# Reading an antibody interface on a KEOPS complex subunit

The target is a KEOPS complex subunit from Candidatus Thermoplasmatota, or possibly one domain of it: MRSAVIEIEFEERKDLDIIFRSVKPEVEKEIPKTKVSIEKIDNKMMILRIESKDTSSLRAACNSFLRWIETARSVKEVIEVEDN

The starting binder is an antibody Fv with a heavy chain (HC) and a light chain (LC): VH: DVQLQESGPSLVKPSQTLSLTCSVTGDSIDDDQLSWIRKFPGNRLEYMGYVYSPYDNDYNPSLKSRISITRDTSKNQYYLDLNSVTTEDTATYYCANESNGYWGQGTLVTVSA VL: DIVLTQSPATLSVTPGNSVSLSCRASQSISSLLHWYQQKSHESPRLLIKAASRLVSGIPSRFSGSGSGTDFTLSINSVETEDFGMYFCQQILGFNKTFGGGTKLEIK

The two are predicted to dock like this:
């Protein structure tokens, strides 16, 4: 078993909430050979726990979730500018 | 305004299944992660496991063969089933919301012949 | 499993003095440690999140520090209401283990 924990600190609670809500559904899906947990702490930190059977599955899962997090941040920024 | 309350039998015989309910009032449990923790005589705390969804849950390895933690979002309830209990399972059982750190009042369960 | 070792097991203190409680992890857990207080006949109460983040409503005389494997809960000017058990909990892994506790009692 191989594991990783990804800690992400946010300056704004609203950004944390937006990203958490965007990523949580992906955690709730069945992922072969992989277990994932996501948690918010103190409205400022998000913790993503990933445990996989082997290194390649772990790396794939980490990359997938980091990409989802980056995509959610980009969409949020565009929406805020257009609502101005 | 969120409250947690454990309920269930206070006495269970060895080899039986210990079944407890955690009832949540205030908010819906759809987005909350709940854990069960027990406190043995002598003030030792043991994390038993948590549940969020069918694919986001885990159990203490020492209990994995005989524990089940489930939820029913329509009733705002969580459940603990611990199979094949022995006197070593005598403890105060707590449910806790991991999102906000609130714990129930605890319920003492004694396992005795 | 990640083992948390709390020391001392019992700490006797006169109200008004300051104390420090230790929690040591068997491996690095970054800053992913919670501190709880449990008074007699009460449920545990969360004091500190993620090593150093004071929970809203907890008196500012409580503070937490440390990262990696060594963590400290400090109580400045202990009050009579502070006596009881203190537990640390690591939240790095899926199995969020607790320390054995430190009893804070009146000297």

Numbering is sequential along each chain, rather than following an antibody scheme. Binder residues carry HC or LC, and all others belong to the target.

The site spans a helix bearing F20, K24 and E28, and neighboring strands bearing V5, E7, K35 to I41, and R49. HC CDR-H2 meets the helix, while the LC loops lie over the strands. Every structure and verdict here comes from a prediction model, not from an experiment. Each candidate is compared with the parent sequence, the best design up to that point.

## 1. LC L92Y

Q: What happens when LC L92, in CDR-L3, becomes tyrosine?

A: The replacement is predicted to be beneficial. Leucine rests against V5 and hydrogen-bonds to R49 through its backbone. Tyrosine keeps both interactions and also touches and hydrogen-bonds to E80. Its longer reach and hydroxyl plausibly suit a spot where nonpolar and acidic surfaces meet. This candidate becomes the parent sequence.

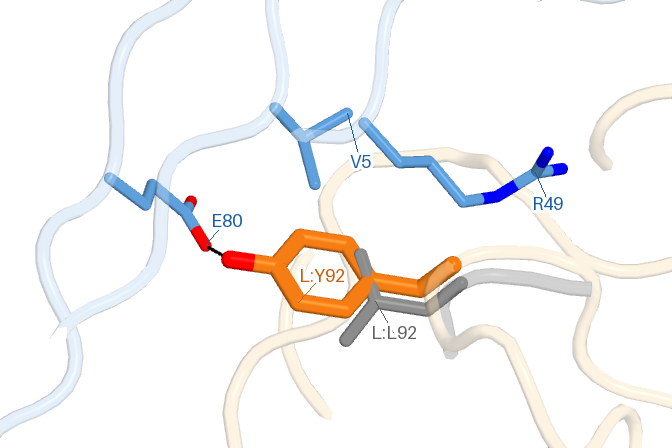
LC L92Y beside V5, R49 and E80, with the old side chain gray, the new one orange and target residues blue. The close-ups each come from a single predicted structure, whose polar contacts are dashed; the text follows the consensus of the predictions, so the two can differ.

## 2. LC S30N

Q: How does asparagine compare with serine at this CDR-L1 position?

A: The model finds LC S30N neutral. Both residues hydrogen-bond to E7, and asparagine adds some packing against it. Either small polar side chain seems adequate, and serine stays.

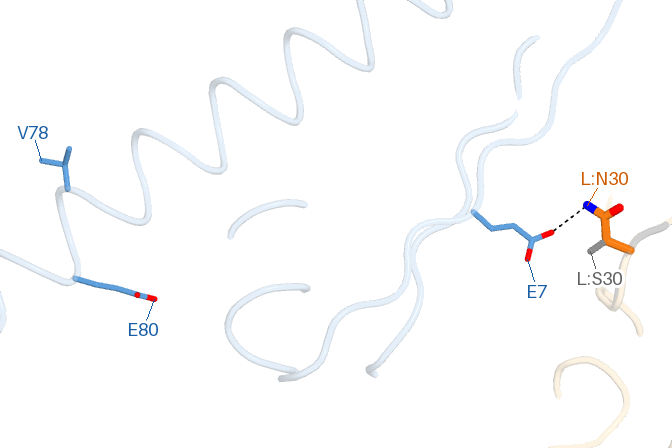
LC S30N with target E7, V78 and E80.

## 3. LC F94L

Q: What does leucine do in place of LC F94, in CDR-L3?

A: This candidate is less likely to bind, by the model. Phenylalanine spreads across K35, V36, S37 and R49, whereas leucine reaches only R49. A flat ring probably covers these strands better than a smaller, branched side chain. New contacts elsewhere, with D42 and I47, do not compensate, so phenylalanine remains.

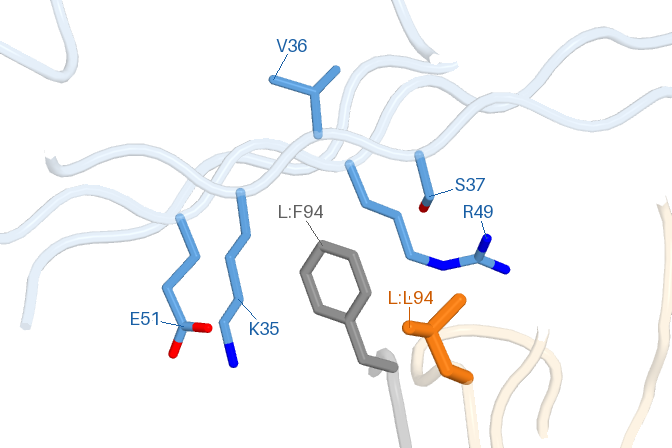
LC F94L with target K35, V36, S37, R49 and E51.

## 4. LC G93N

Q: What follows from giving LC G93, also in CDR-L3, an asparagine side chain?

A: The prediction is strongly deleterious. The contacts do not explain it: both residues only graze R49, and HC D31 even gains a salt bridge with K40. Glycine allows backbone shapes that other residues resist, which may matter in this loop. The parent sequence stands.

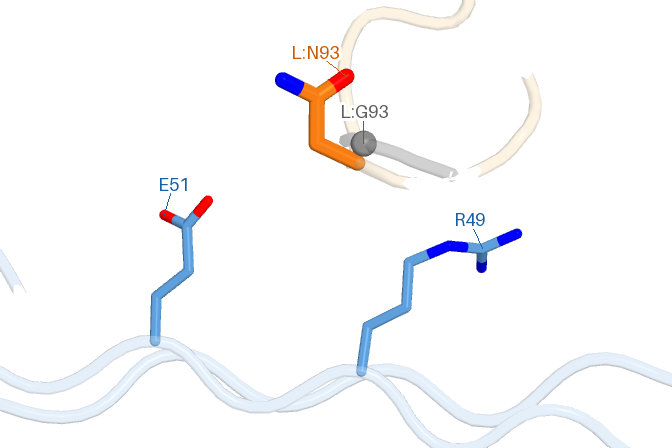
LC G93N near target R49 and E51.

## 5. HC Y55R and LC R53K

Q: How do HC Y55R in CDR-H2 and LC R53K in CDR-L2 fare together?

A: The pair is more likely to bind, by the model. HC R55 keeps tyrosine's contact with E28 but not with E30. LC K53 touches D42 but gives up arginine's salt bridges to E9 and D42. Elsewhere, HC D31 pairs with K40, HC Q33 hydrogen-bonds to K24, and LC F94 reaches I50.

Arginine could suit the acidic surface around E28, but the local contacts show no clear gain, and neither replacement can be credited alone. Both enter the parent sequence.

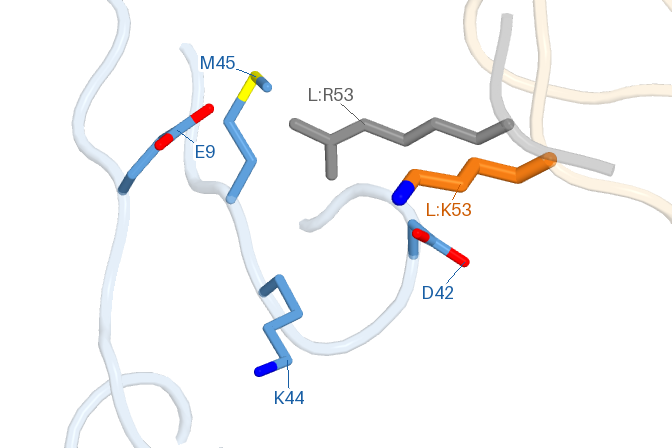
LC R53K with target E9, D42, K44 and M45.

## 6. HC D32H

Q: What is the effect of histidine at HC D32, in CDR-H1?

A: The replacement is predicted to be neutral. Neither residue makes lasting contact with the target. The neighbors trade partners, HC D31 moving from K40 to K24 and HC Q33 from K24 to S37 and I38, with no apparent net benefit. Aspartate is kept.

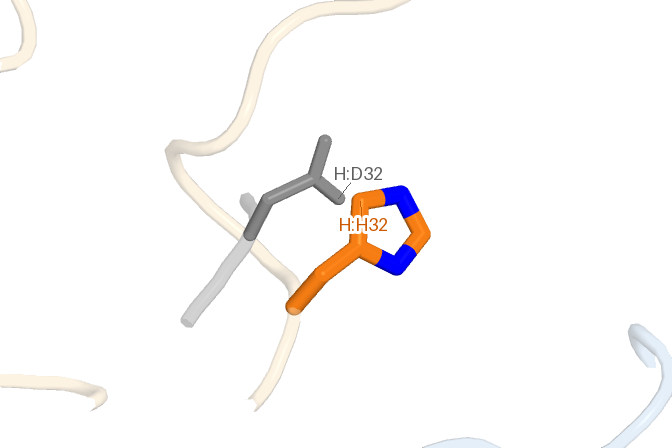
HC D32H, with no target residue near enough to draw.

## 7. LC Y92P and LC G93L

Q: How does CDR-L3 respond to LC Y92P combined with LC G93L?

A: By the model, this candidate is much less likely to bind. In the parent sequence, both positions now form backbone hydrogen bonds to R49. These vanish, as does the V5 contact, and the binder settles differently, although LC L93 leans on R49 and E51. Proline lacks an amide hydrogen and restricts the backbone, so loop distortion is plausible, but the two effects cannot be separated. Neither replacement is kept.

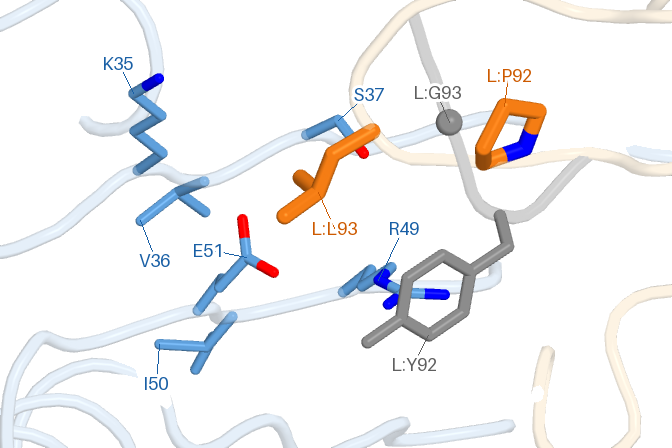
LC Y92P and LC G93L by target K35 to S37 and R49 to E51, with the old binder overlaid on the new pose.

## 8. HC Y50L and LC G93S

Q: What comes of pairing HC Y50L, in CDR-H2, with LC G93S?

A: The combination is predicted to be deleterious. Leucine loses tyrosine's faint contact with S37, while serine preserves the backbone bond to R49. Some HC contacts with K24 and E28 disappear as others form with S37 and E39. Either replacement could be responsible, and the parent sequence is unchanged.

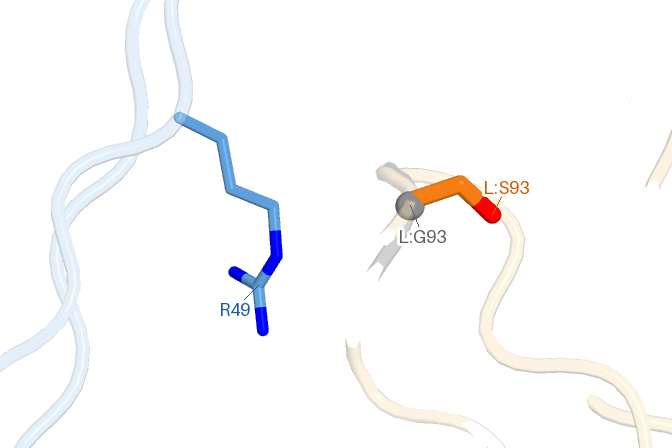
LC G93S beside target R49.

## 9. LC Y92N

Q: How does asparagine fare in place of LC Y92?

A: Binding becomes less likely, by the model. The backbone bond to R49 survives, but V5 is no longer touched. Both leucine and tyrosine reach that valine, suggesting that a short polar side chain offers too little nonpolar surface. Tyrosine stays.

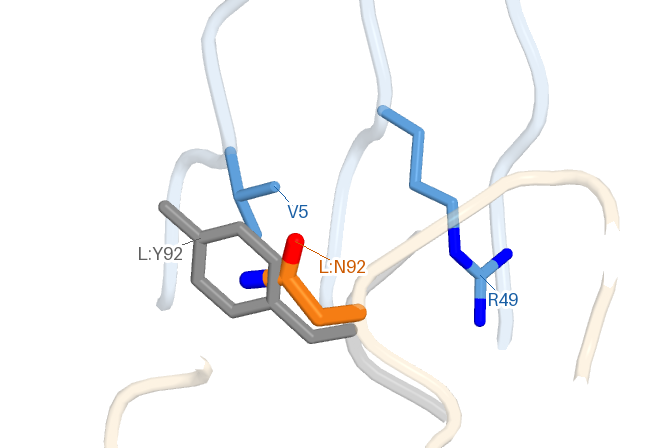
LC Y92N with target V5 and R49.

## 10. HC R55H

Q: What changes when HC R55 becomes histidine?

A: The predicted effect is neutral. Both side chains lie against E28. Histidine is mostly uncharged at neutral pH, so a full positive charge may be unnecessary here. Arginine is retained.

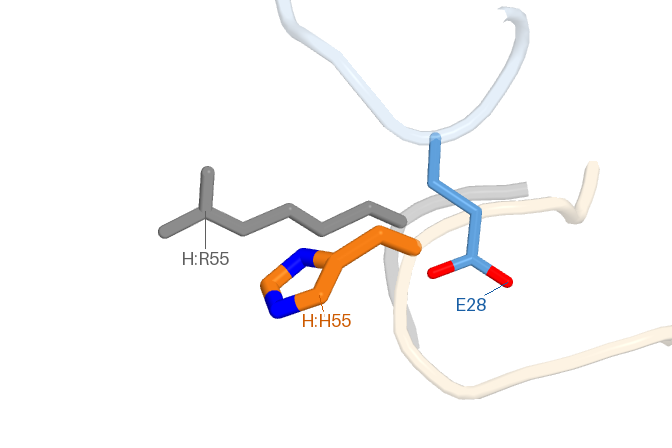
HC R55H next to target E28.

## 11. LC F94L

Q: What does LC F94L do in the present parent sequence?

A: Here it is predicted to be strongly deleterious. The ring now spans K35 to S37 and R49 to E51, and leucine again touches only R49. HC contacts with K24, V27 and E28 also lapse. Losing this broader footprint may explain why the penalty exceeds that in candidate 3. Phenylalanine stays.

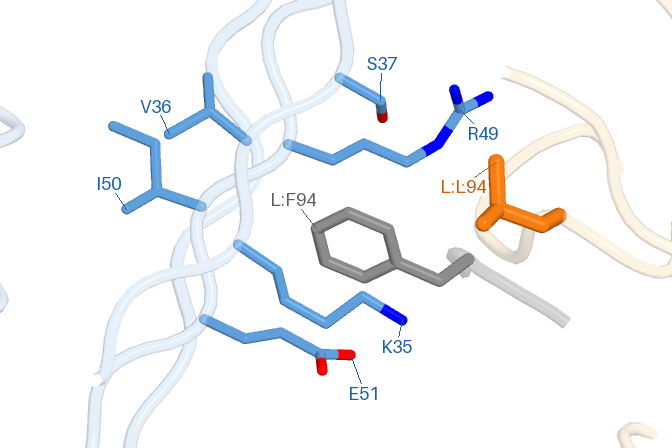
LC F94L against target K35 to S37 and R49 to E51.

## 12. LC L32S

Q: How does serine compare with LC L32, in CDR-L1?

A: The model makes this candidate far less likely to bind. Leucine nestles against E7 and I47, while serine offers only a hydrogen bond to E7. HC contacts rearrange too, with losses at F20 and V27. Even beside an acidic residue, nonpolar bulk appears to be worth more than that bond, and leucine is kept.

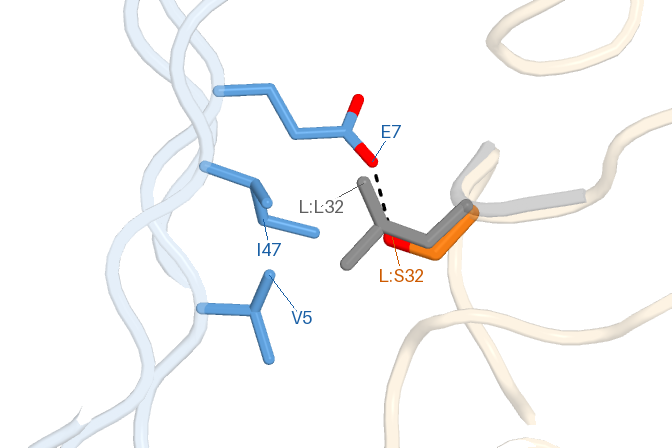
LC L32S by target V5, E7 and I47, with the old binder overlaid on the new pose.

## 13. LC G93T

Q: What does threonine do at LC G93?

A: A strongly deleterious effect is predicted. The backbone bond to R49 fades to a glancing contact, and neighboring LC F94 loses I50. Together with the asparagine result, this suggests that the loop needs glycine's small size or backbone freedom. Glycine remains.

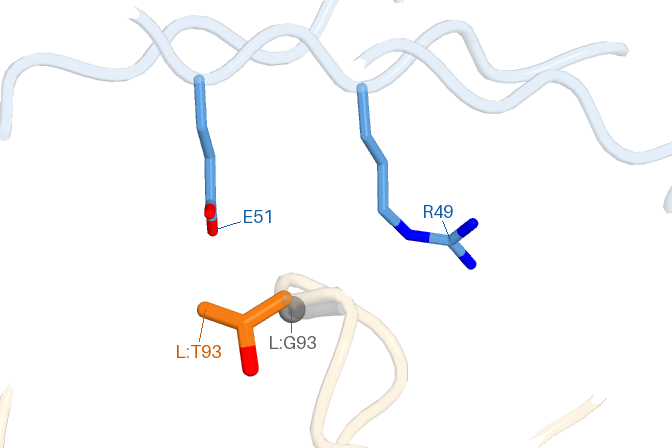
LC G93T near target R49 and E51.

## 14. HC Y52F

Q: What happens when HC Y52, in CDR-H2, loses its hydroxyl?

A: HC Y52F is predicted to be beneficial. Tyrosine rests on K24, whereas phenylalanine also reaches F20 and I38. Without the hydroxyl, the ring probably fits better into this nonpolar patch between helix and strand. Nearby, HC D31 takes over the K24 salt bridge from HC D56, and HC Q33 turns to S37 and E39. This becomes the parent sequence.

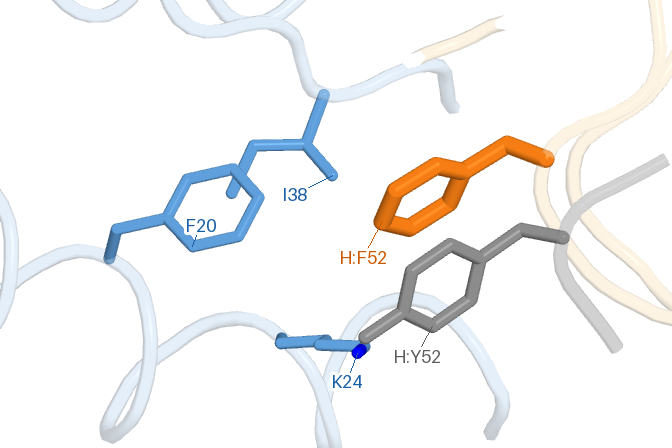
HC Y52F with target F20, K24 and I38.

## 15. HC F52W

Q: How does tryptophan fare at the same position?

A: HC F52W is less likely to bind, by the model. It keeps F20 and K24 but exchanges I38 for E28. HC Y50 loses its hydrogen bond to S37, and HC R55 loses contacts with E30 and the E28 backbone. The larger ring may fit the patch poorly and displace its neighbors. Phenylalanine is retained.

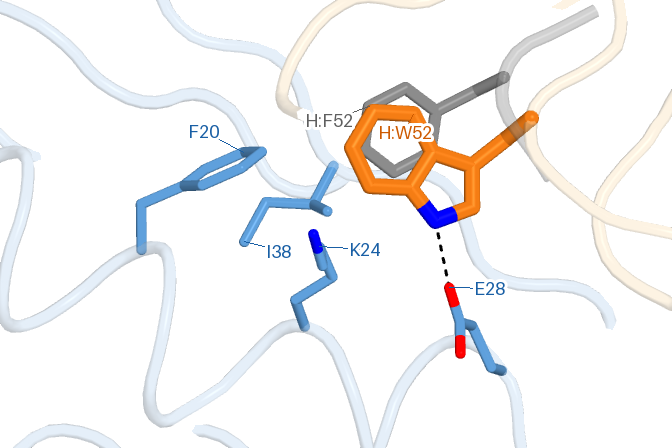
HC F52W with target F20, K24, E28 and I38.

## What this target wants

The best design is candidate 14, carrying HC Y52F, HC Y55R, LC R53K and LC L92Y: VH: DVQLQESGPSLVKPSQTLSLTCSVTGDSIDDDQLSWIRKFPGNRLEYMGYVFSPRDNDYNPSLKSRISITRDTSKNQYYLDLNSVTTEDTATYYCANESNGYWGQGTLVTVSA VL: DIVLTQSPATLSVTPGNSVSLSCRASQSISSLLHWYQQKSHESPRLLIKAASKLVSGIPSRFSGSGSGTDFTLSINSVETEDFGMYFCQQIYGFNKTFGGGTKLEIK

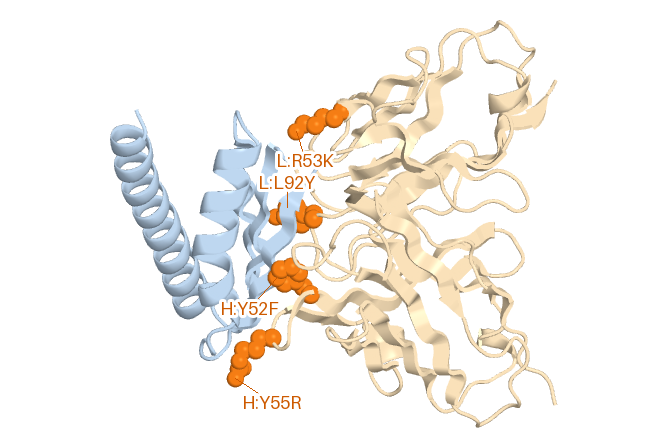
The final complex, with the target pale blue, the binder pale orange and side chains that differ from the start as orange spheres.

Its interface is confidently modelled, and it is predicted to be far more likely to bind than the start.

On the strands, the predictions favor a CDR-L3 that keeps its backbone bonds to R49. They prefer tyrosine at LC 92 against V5, glycine at LC 93, and phenylalanine at LC 94 across the strands, supported by leucine at LC 32 beside E7. Toward the helix, they favor phenylalanine at HC 52, touching F20, K24 and I38.

Modelled salt bridges surround these contacts, including HC D31 with R21 and K24, HC D58 with K35, LC K49 with D42, and LC K96 with E39, though none is tested directly. LC 30, HC 32 and HC 55 each tolerate an alternative polar residue.

The predictions argue against adding a side chain at LC 93, shrinking LC 94 to leucine, putting short polar residues at LC 32 or LC 92, and enlarging HC 52 to tryptophan.